An arginine just after the N-terminus stood out in this site, its long, charged side chain lying beside a hydrophobic stretch of beta sheet. It belonged to the target, the molybdopterin synthase sulfur carrier subunit from Pyrobaculum, and the binder was an antibody Fv. All structures and all shifts in binding described here were computed, and none was checked by experiment.

Target sequence: MRVLVKIFGPKYFGLDTYDVITLVLDLKEGATVGDVMEELEKRYPGLRQKLLRGEEIIPMHDIWVNGRSIYFLQGLKTALAEGDVVQIIPPFGG

Starting Fv: VH: QVQLVQSGAEVKKPGASVKVSCKASGYTFTNYYIHWVRQAPGQGLEWMGYIDPRYGETKYNEKFKGKATMTSDTSASTAYMELSSLRSDDTAVYYCARSSYYYYPAMDYWGQGTTVTVSS VL: DIVMTQSPSTLSASVGDRVTITCKASQSVLTVLAWYQQKPGKAPKLLISDASRLQSGVPSRFSGSGSGTEFTLTISSLQPDDFATYFCQQAFYLPYTFGQGTKLEIK

Modelled complex:
């Protein structure tokens, strides 16, 4: 299944660009936000440390699925579907 | 400046094979996909597939599976596409193009094209 | 495969005209759509990515909009250099697919 990933504020995440990073990921059926994070870590080593503490989002950071914070869903276990948009949100006040 | 320079035109007989090269310069070769796109005479554009030079991974348009083989040589910053069992309907201009490894796969720089003509 | 249908297939216009080209996808491709310009004997040139993001070095008279299944390319004031064939391309689904092209001709 195909999902769109957008990374906002890539400089905060240690990525050398000012543009919103936009990726299309090819995931197995039943994949979760956690699987997206694994795929992103392969491409951007160290990203997880800047966004997550264990299995929880670091305060003031967020991950959205279709405009909804995963805090109000199943966190990293939130299941994804074909055409979902996952947004990586840097800390507020940045 | 980013450049993709392709090998020269080829004239082939049916049943032969051809290997087109695409030499990249002006950027880090392993940070970008290399796509192959064909354009038959008077026709539109048709995506054939890509190679990820970092991992050697390929994705093919199913239409070209078994026809096209995409490879790369990272030490030479060069991508290759081999077409096998050529037929007259393989006559086209073949382009290589790169897309960002980290951004939506739009093809931002293209090679000049390689004309492959297959005739009896 | 995702079918990308452009309209019109051919467009005659004059320098200074505002021109709009439409691209329709057979199913949603979100915003994962690019526009290319191609002149005879030349490789395509990327104009717009992600539906609306103008490529560096492309004149600001070019703009793109749309999401899902319907997209437009607009040239606000046509210049002599803009007479070419234009292609849209989706890259959300494999295989990537192009529209059939829109030939923009001088009237």
């Amino acid at each position: 299944m195909r999902v769109l990933v957008k990374i906002f504020g890539p400089k905060y995440f240690g990525l050398d660009t000012y543009d919103v990073i936009t990726l299309v990921l090819d995931l197995k059926e039943g994949a979760t936000v956690g699987d997206v994070m694994e795929e992103l870590e392969k491409r951007y080593p160290g990203l997880r440390q800047k966004l997550l503490r264990g299995e929880e989002i670091i305060p003031m950071h967020d991950i959205w699925v279709n405009g909804r914070s995963i805090y109000f869903l199943q966190g990293l276990k939130t299941a994804l579907a074909e055409g979902d948009v996952v947004q990586i949100i840097p800390p507020f006040g940045g | 400046q980013v450049q993709l320079v392709q090998s020269g035109a080829e004239v082939k007989k049916p049943g032969a094979s051809v290997k087109v090269s695409c030499k990249a310069s002006g950027y880090t070769f392993t940070n970008y996909y290399i796509h192959w796109v064909r354009q038959a005479p008077g026709q539109g554009l048709e995506w054939m597939g890509y190679i990820d030079p970092r991992y050697g991974e390929t994705k093919y348009n199913e239409k070209f599976k078994g026809k096209a083989t995409m490879t790369s040589d990272t030490s030479a910053s060069t991508a290759y596409m081999e077409l096998s069992s050529l037929r007259s309907d393989d006559t086209a201009v073949y382009y290589c193009a790169r897309s960002s490894y980290y951004y939506y796969p739009a093809m931002d720089y293209w090679g000049q094209g390689t004309t492959v003509t297959v005739s009896s | 495969d995702i079918v990308m249908t452009q309209s019109p297939s051919t467009l005659s216009a004059s320098v200074g005209d505002r021109v709009t080209i439409t691209c329709k996808a057979s199913q949603s491709v979100l915003t994962v759509l690019a526009w290319y310009q191609q002149k005879p004997g030349k490789a395509p040139k990327l104009l717009i990515s992600d539906a609306s993001r103008l490529q560096s070095g492309v004149p600001s008279r070019f703009s793109g909009s749309g999401s899902g299944t319907e997209f437009t390319l607009t040239i606000s004031s046509l210049q002599p250099d803009d007479f070419a064939t234009y292609f849209c391309q989706q890259a959300f689904y494999l295989p990537y697919t192009f529209g059939q092209g829109t030939k923009l001709e001088i009237k």

Numbering runs sequentially along each chain, not by an antibody scheme. Antibody residues are marked heavy or light, and unmarked residues are the target's. In the starting model, heavy CDR-H3 lay against Thr17, Thr22 and Tyr44, while the light chain covered the patch around Arg2, Leu4 and Val24 and formed a salt bridge with Lys6.

Round 1 changed light phenylalanine 92 to tyrosine in CDR-L3, and the variant was predicted to bind more weakly. The phenylalanine had rested against Arg2, Val3, Val24 and Gly83. Tyrosine added hydrogen bonds to the backbone of Arg2 and Gly83 but gave up packing with Val3 and Gly83, suggesting that the hydroxyl cost more in fit than it returned. The starting design remained the running best.

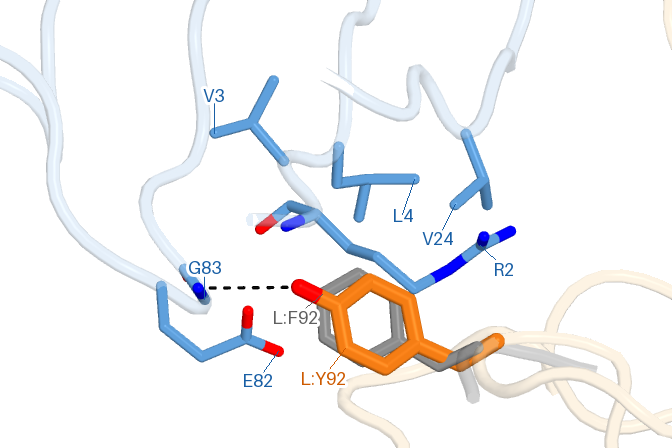
Light phenylalanine 92 (gray) to tyrosine (orange), with target residues including Arg2, Val3, Val24 and Gly83 in blue. Throughout, dashed lines are the polar contacts of just the one model drawn; the text counts only contacts that most of the models share.

Round 2 took heavy tyrosine 104 to glutamate in CDR-H3, a substitution expected to help. The tyrosine had leaned on Thr22 and shared a main-chain hydrogen bond with it. Glutamate kept that bond, packed against Leu23, bonded to the backbone of Val24 and formed a salt bridge with Arg43. An acid seemed well suited to a strand edge with a positive charge nearby, and this became the running best.

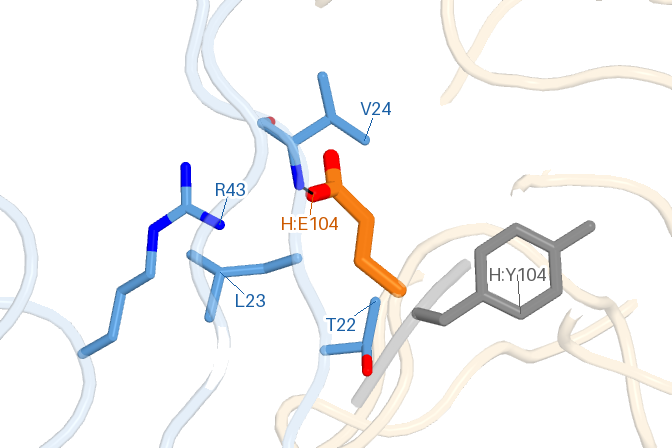
Heavy tyrosine 104 to glutamate near Thr22, Leu23, Val24 and Arg43, with the old binder overlaid on the new pose.

In round 3, heavy tyrosine 33 to glutamate in CDR-H1 was expected to hurt. The tyrosine had only grazed Arg43, and glutamate found no lasting partner, while heavy Tyr102 lost its main-chain bond to Thr22. New light-chain contacts with Lys6 and Thr22 apparently did not compensate, so the tyrosine stayed.

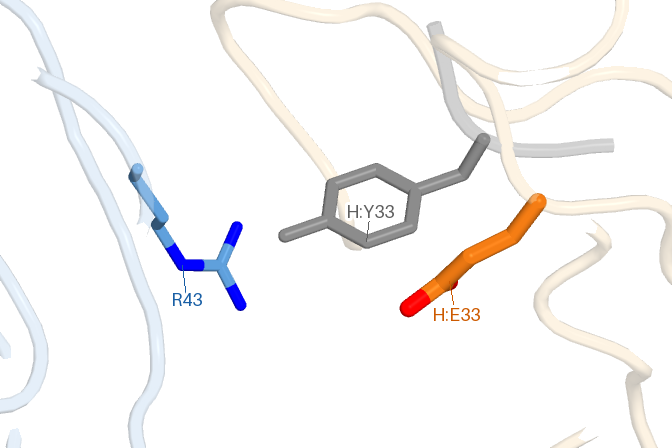
Heavy tyrosine 33 to glutamate, shown with Arg43.

Round 4, heavy tyrosine 55 to valine in CDR-H2, left predicted binding about the same. The ring's packing and hydrogen bond with Lys42 disappeared, while light Phe92 regained a contact with Val3. Either the Lys42 contacts were worth little or the gain offset them. Valine was not carried forward.

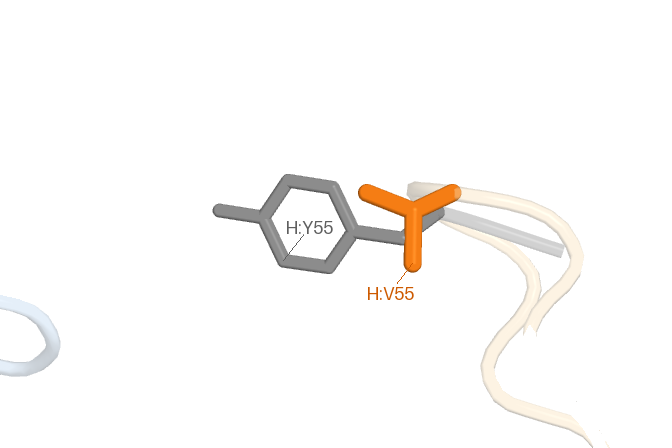
Heavy tyrosine 55 to valine, with the old binder overlaid on the new pose and no target residue near enough to draw.

Round 5 changed light aspartate 50 to tryptophan in CDR-L2 and was predicted to weaken binding greatly. The salt bridge with Lys6 gave way to packing against Leu4, Thr22 and Val24. The pose also shifted, and heavy Tyr102 left Asp16, Thr17 and Ile21 for Val24 and Leu25. Both the lost charge and the added bulk may have mattered, and the substitution was dropped.

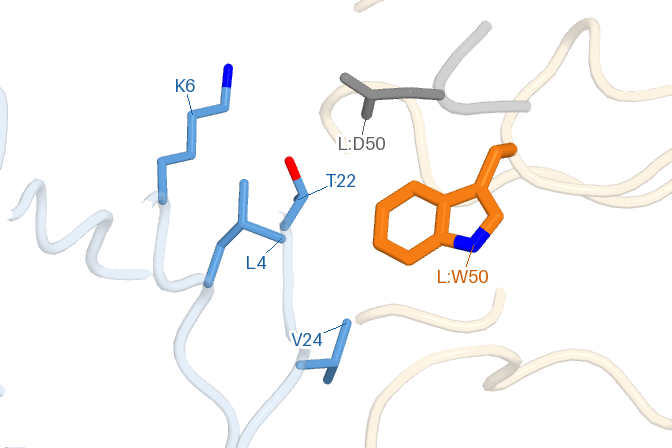
Light aspartate 50 to tryptophan beside Leu4, Lys6, Thr22 and Val24.

With light leucine 94 to glutamate in CDR-L3, the round 6 variant was predicted to bind more tightly. Leucine had packed against Arg2, whereas glutamate only brushed it. Meanwhile, heavy Tyr101 engaged Arg43, and heavy Tyr102 traded Asp16, Thr17 and Ile21 for a bond to Tyr44. Attraction to the positive Arg2 was plausible, though the direct contacts did not explain the gain. This became the running best.

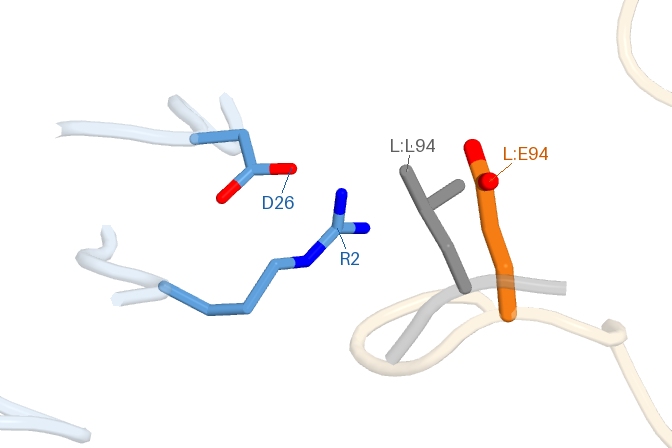
Light leucine 94 to glutamate, shown with Arg2 and Asp26.

Round 7 changed heavy methionine 107 to leucine in CDR-H3, which was expected to hurt. Neither residue held a steady contact with the target, so the interface offered no explanation. Methionine was retained.

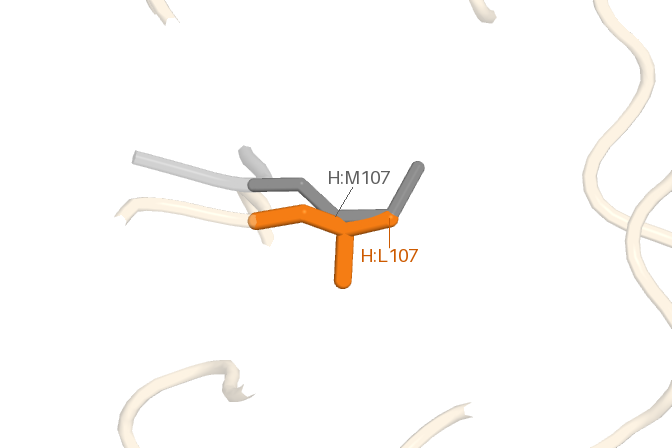
Heavy methionine 107 to leucine, with no target residue close enough to show.

Round 8 combined heavy glutamate 104 to aspartate with heavy proline 105 to threonine, and this CDR-H3 pair was predicted to tighten binding. In the running best's model, the glutamate by now only skimmed Thr22, as did the proline. Aspartate recovered the contacts with Leu23, the Val24 backbone and Arg43, while threonine settled against Val24. Heavy Tyr33, heavy Arg54 and heavy Tyr55 gained hydrogen bonds around Lys42 and Arg43, although bonds to Tyr44, Thr22 and Lys6 were lost elsewhere. A shorter acid on a less constrained loop may have fitted better, but neither substitution was tested alone. Both entered the running best.

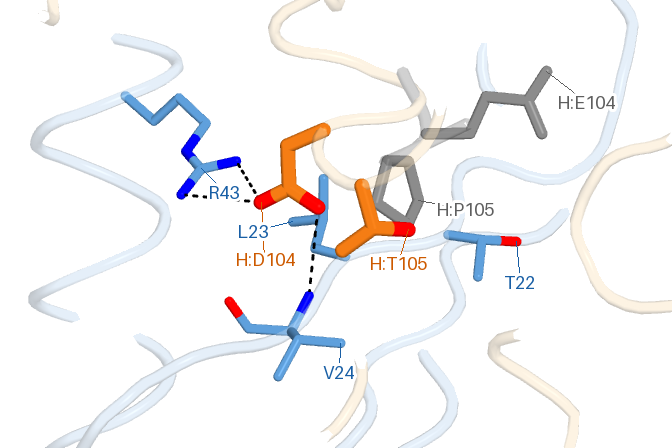
Heavy glutamate 104 to aspartate and heavy proline 105 to threonine near Thr22, Leu23, Val24 and Arg43.

In round 9, light phenylalanine 92 to glutamate was expected to hurt badly. The ring had been nestled among Arg2, Val3, Leu4, Val24 and Gly83, and the variant could not be placed reliably on the target. This largely nonpolar patch probably suited a charge poorly, even with Arg2 alongside. Phenylalanine stayed.

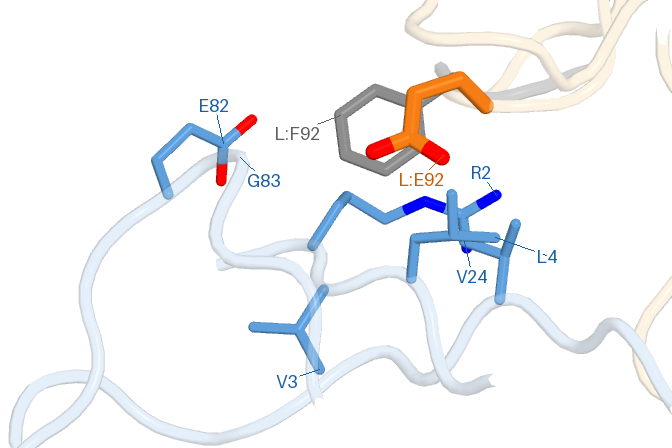
Light phenylalanine 92 to glutamate near Arg2, Leu4, Val24 and Gly83, with the variant overlaid on the earlier pose.

Round 10 took heavy lysine 59 to arginine in CDR-H2, with essentially no change in predicted binding. Both residues formed a salt bridge with Asp26, so either cation seemed adequate, although arginine came close to the similarly charged Arg2. The running best kept its lysine.

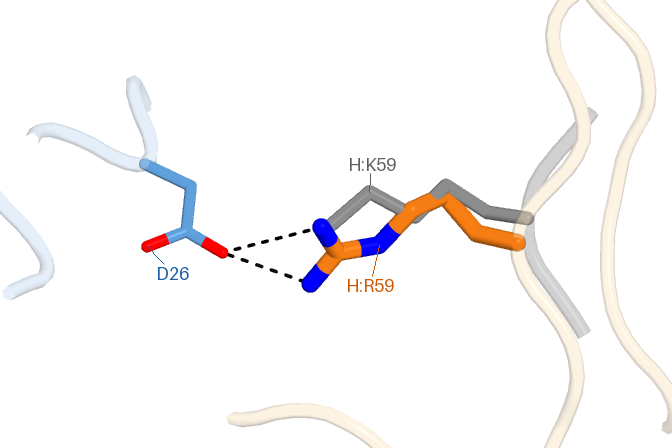
Heavy lysine 59 to arginine beside Asp26.

Round 11 changed light arginine 53 to isoleucine in CDR-L2, and the variant was predicted to bind far more weakly. Arginine had lain against Asp19 and paired with its charge, while isoleucine made no lasting contact. Some heavy-chain contacts with Arg43 also vanished. The long, positive side chain looked like an anchor, and it was kept.

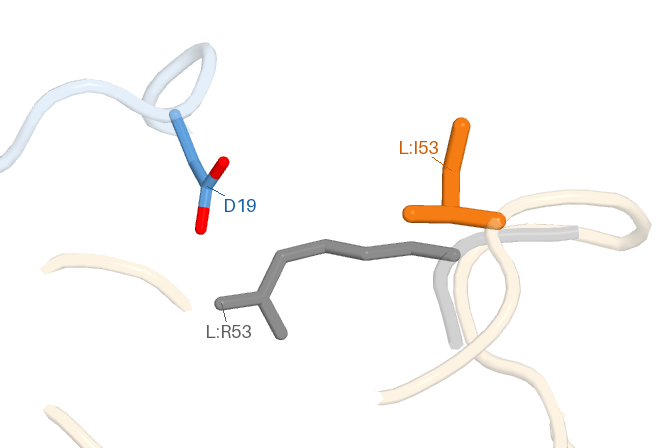
Light arginine 53 to isoleucine beside Asp19.

Round 12 paired heavy tyrosine 101 to threonine with light arginine 53 to glycine, a combination expected to hurt. In CDR-H3, threonine preserved the backbone bond to Tyr44 but let go of Arg43, and glycine had no side chain to offer Asp19. The cost could not be divided between them, and neither was adopted.

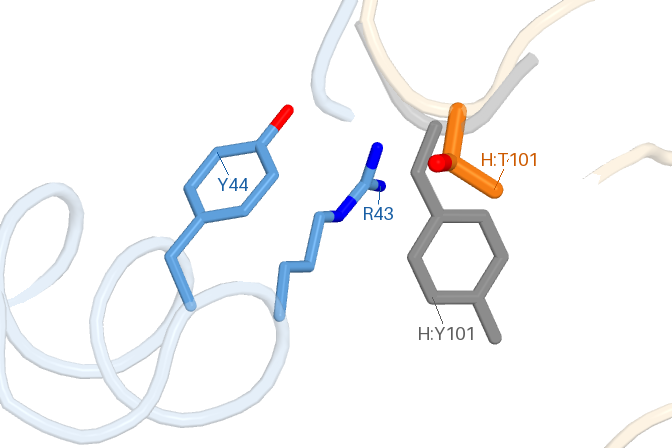
Heavy tyrosine 101 to threonine, shown with Arg43 and Tyr44.

Weaker binding was predicted for round 13's heavy tyrosine 33 to histidine. The tyrosine now formed a hydrogen bond with Arg43, which the shorter histidine presumably could not reach, and light Phe92 also lost touch with Leu4. The running best was unchanged.

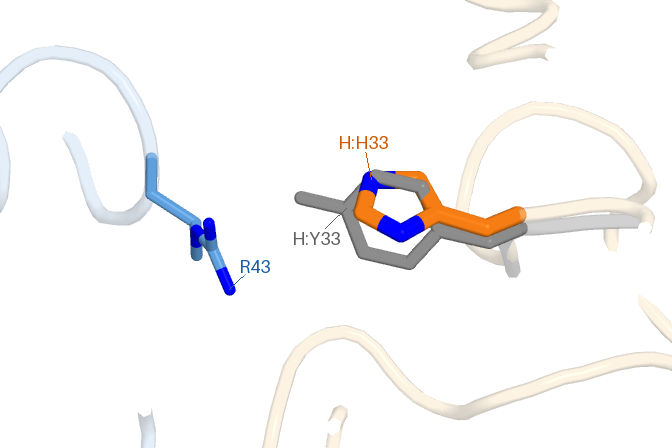
Heavy tyrosine 33 to histidine near Arg43.

Round 14 changed light aspartate 50 to methionine, which was expected to hurt severely. Methionine still touched Thr22 but could not pair with Lys6, and heavy-chain hydrogen bonds to Lys42 and Arg43 fell away. Together with the tryptophan result, this suggested that hydrophobic contact was a poor replacement for the charge pair. Aspartate stayed.

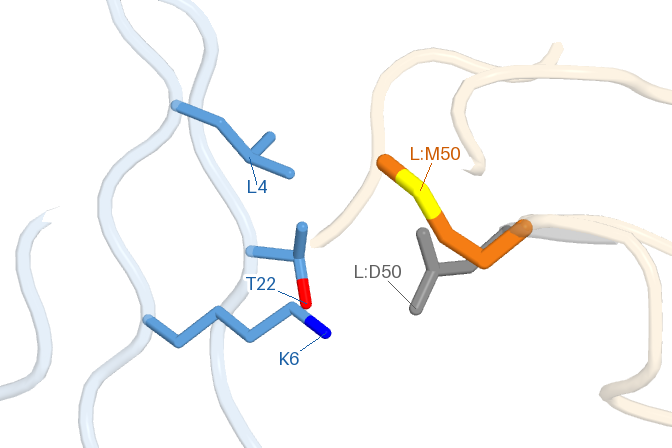
Light aspartate 50 to methionine beside Leu4, Lys6 and Thr22.

In round 15, light glutamate 94 to glutamine made little difference to predicted binding. In the running best, glutamate now formed a salt bridge with Arg2 but also sat near the negative Asp26. Glutamine kept the packing against Arg2 and shed both the attraction and the repulsion, which may have cancelled. It was not carried forward.

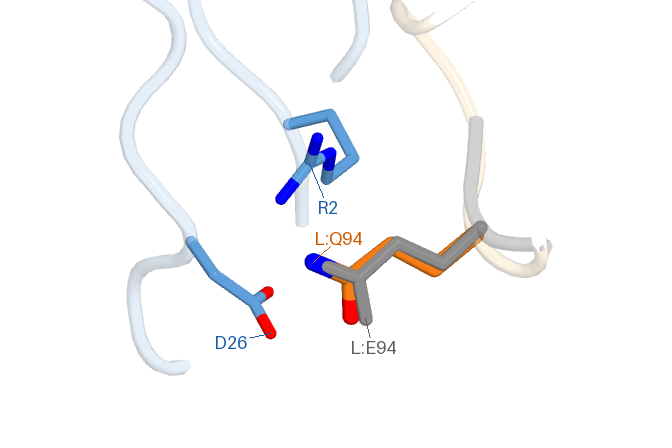
Light glutamate 94 to glutamine, shown with Arg2 and Asp26.

Round 16 took light valine 32 to methionine in CDR-L1, giving a variant predicted to bind more weakly. Methionine retained valine's contacts with Leu4 and Val24 and added Thr22, yet heavy-chain bonds to Lys42 and Arg43 were lost. The longer side chain may have disturbed the seating of the Fv, and valine was kept.

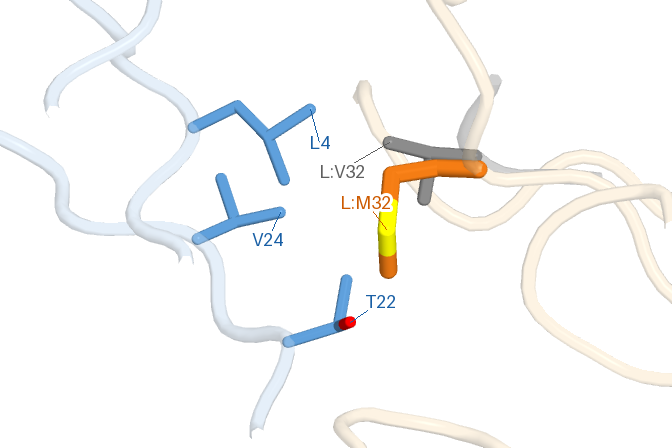
Light valine 32 to methionine against Leu4, Thr22 and Val24.

Round 17 combined heavy tyrosine 102 to phenylalanine with heavy tyrosine 103 to lysine, and the pair was expected to hurt. These CDR-H3 tyrosines had covered much of the stretch from Leu15 to Ile21, with hydrogen bonds to Asp16, Thr17 and Asp19. Phenylalanine sat against Arg43 and Tyr44 instead, and lysine made only a main-chain bond to Thr22. Releasing the target loop was the likely cost, though neither substitution could be singled out. Both were dropped.

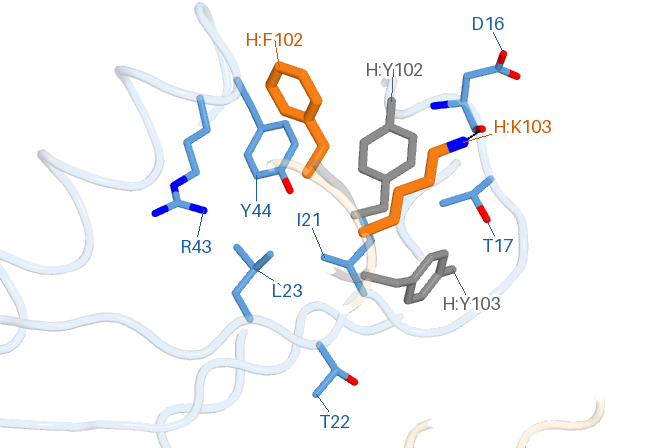
Heavy tyrosine 102 to phenylalanine and heavy tyrosine 103 to lysine, with Asp16, Thr17, Thr22, Arg43 and Tyr44 among the residues shown.

Round 18 changed heavy tyrosine 102 to methionine, and much weaker binding was predicted. Methionine engaged only Tyr44, giving up Leu15, Asp16, Thr17, Ile21 and Thr22. A flexible chain with neither ring nor hydroxyl apparently could not fill the same space, so the tyrosine stayed.

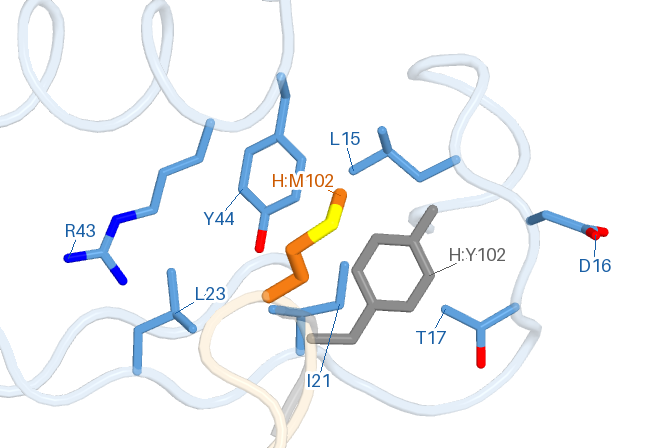
Heavy tyrosine 102 to methionine near Leu15, Asp16, Thr17, Ile21 and Tyr44.

The overall best was the round 8 design, which differed from the start by heavy Asp104, heavy Thr105 and light Glu94. It was predicted to bind far more tightly than the starting Fv, and its interface was modelled with confidence.

Final Fv: VH: QVQLVQSGAEVKKPGASVKVSCKASGYTFTNYYIHWVRQAPGQGLEWMGYIDPRYGETKYNEKFKGKATMTSDTSASTAYMELSSLRSDDTAVYYCARSSYYYDTAMDYWGQGTTVTVSS VL: DIVMTQSPSTLSASVGDRVTITCKASQSVLTVLAWYQQKPGKAPKLLISDASRLQSGVPSRFSGSGSGTEFTLTISSLQPDDFATYFCQQAFYEPYTFGQGTKLEIK

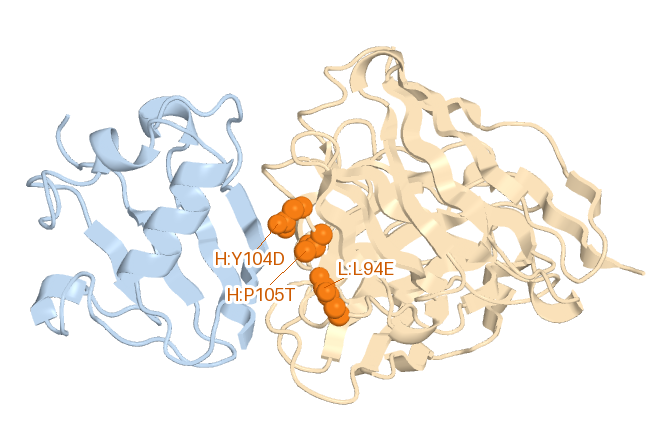
The whole final complex, with the target in pale blue, the binder in pale orange and the side chains that differ from the start as orange spheres.

Against this target, the predictions favored aromatic packing flanked by well-placed charges. Light position 92 did best with phenylalanine on the patch around Leu4 and Val24, with a compact valine at light position 32. Heavy position 102 favored tyrosine, which covered the loop around Thr17 together with heavy Tyr103. The preferred charges were an acid at light position 50 for Lys6, arginine at light position 53 for Asp19, and an acid at heavy position 104 for Arg43, best as aspartate alongside heavy Thr105. Tyrosine was also preferred at heavy position 33, facing the same arginine.

There was some latitude at light position 94, where glutamine served about as well as glutamate, and at heavy positions 55 and 59. The predictions argued against trading the Lys6 or Asp19 salt bridges for hydrophobic side chains, placing a charge at light position 92, or removing the ring at heavy position 102. They also cautioned against extra local contacts that came with a looser hold elsewhere on the target.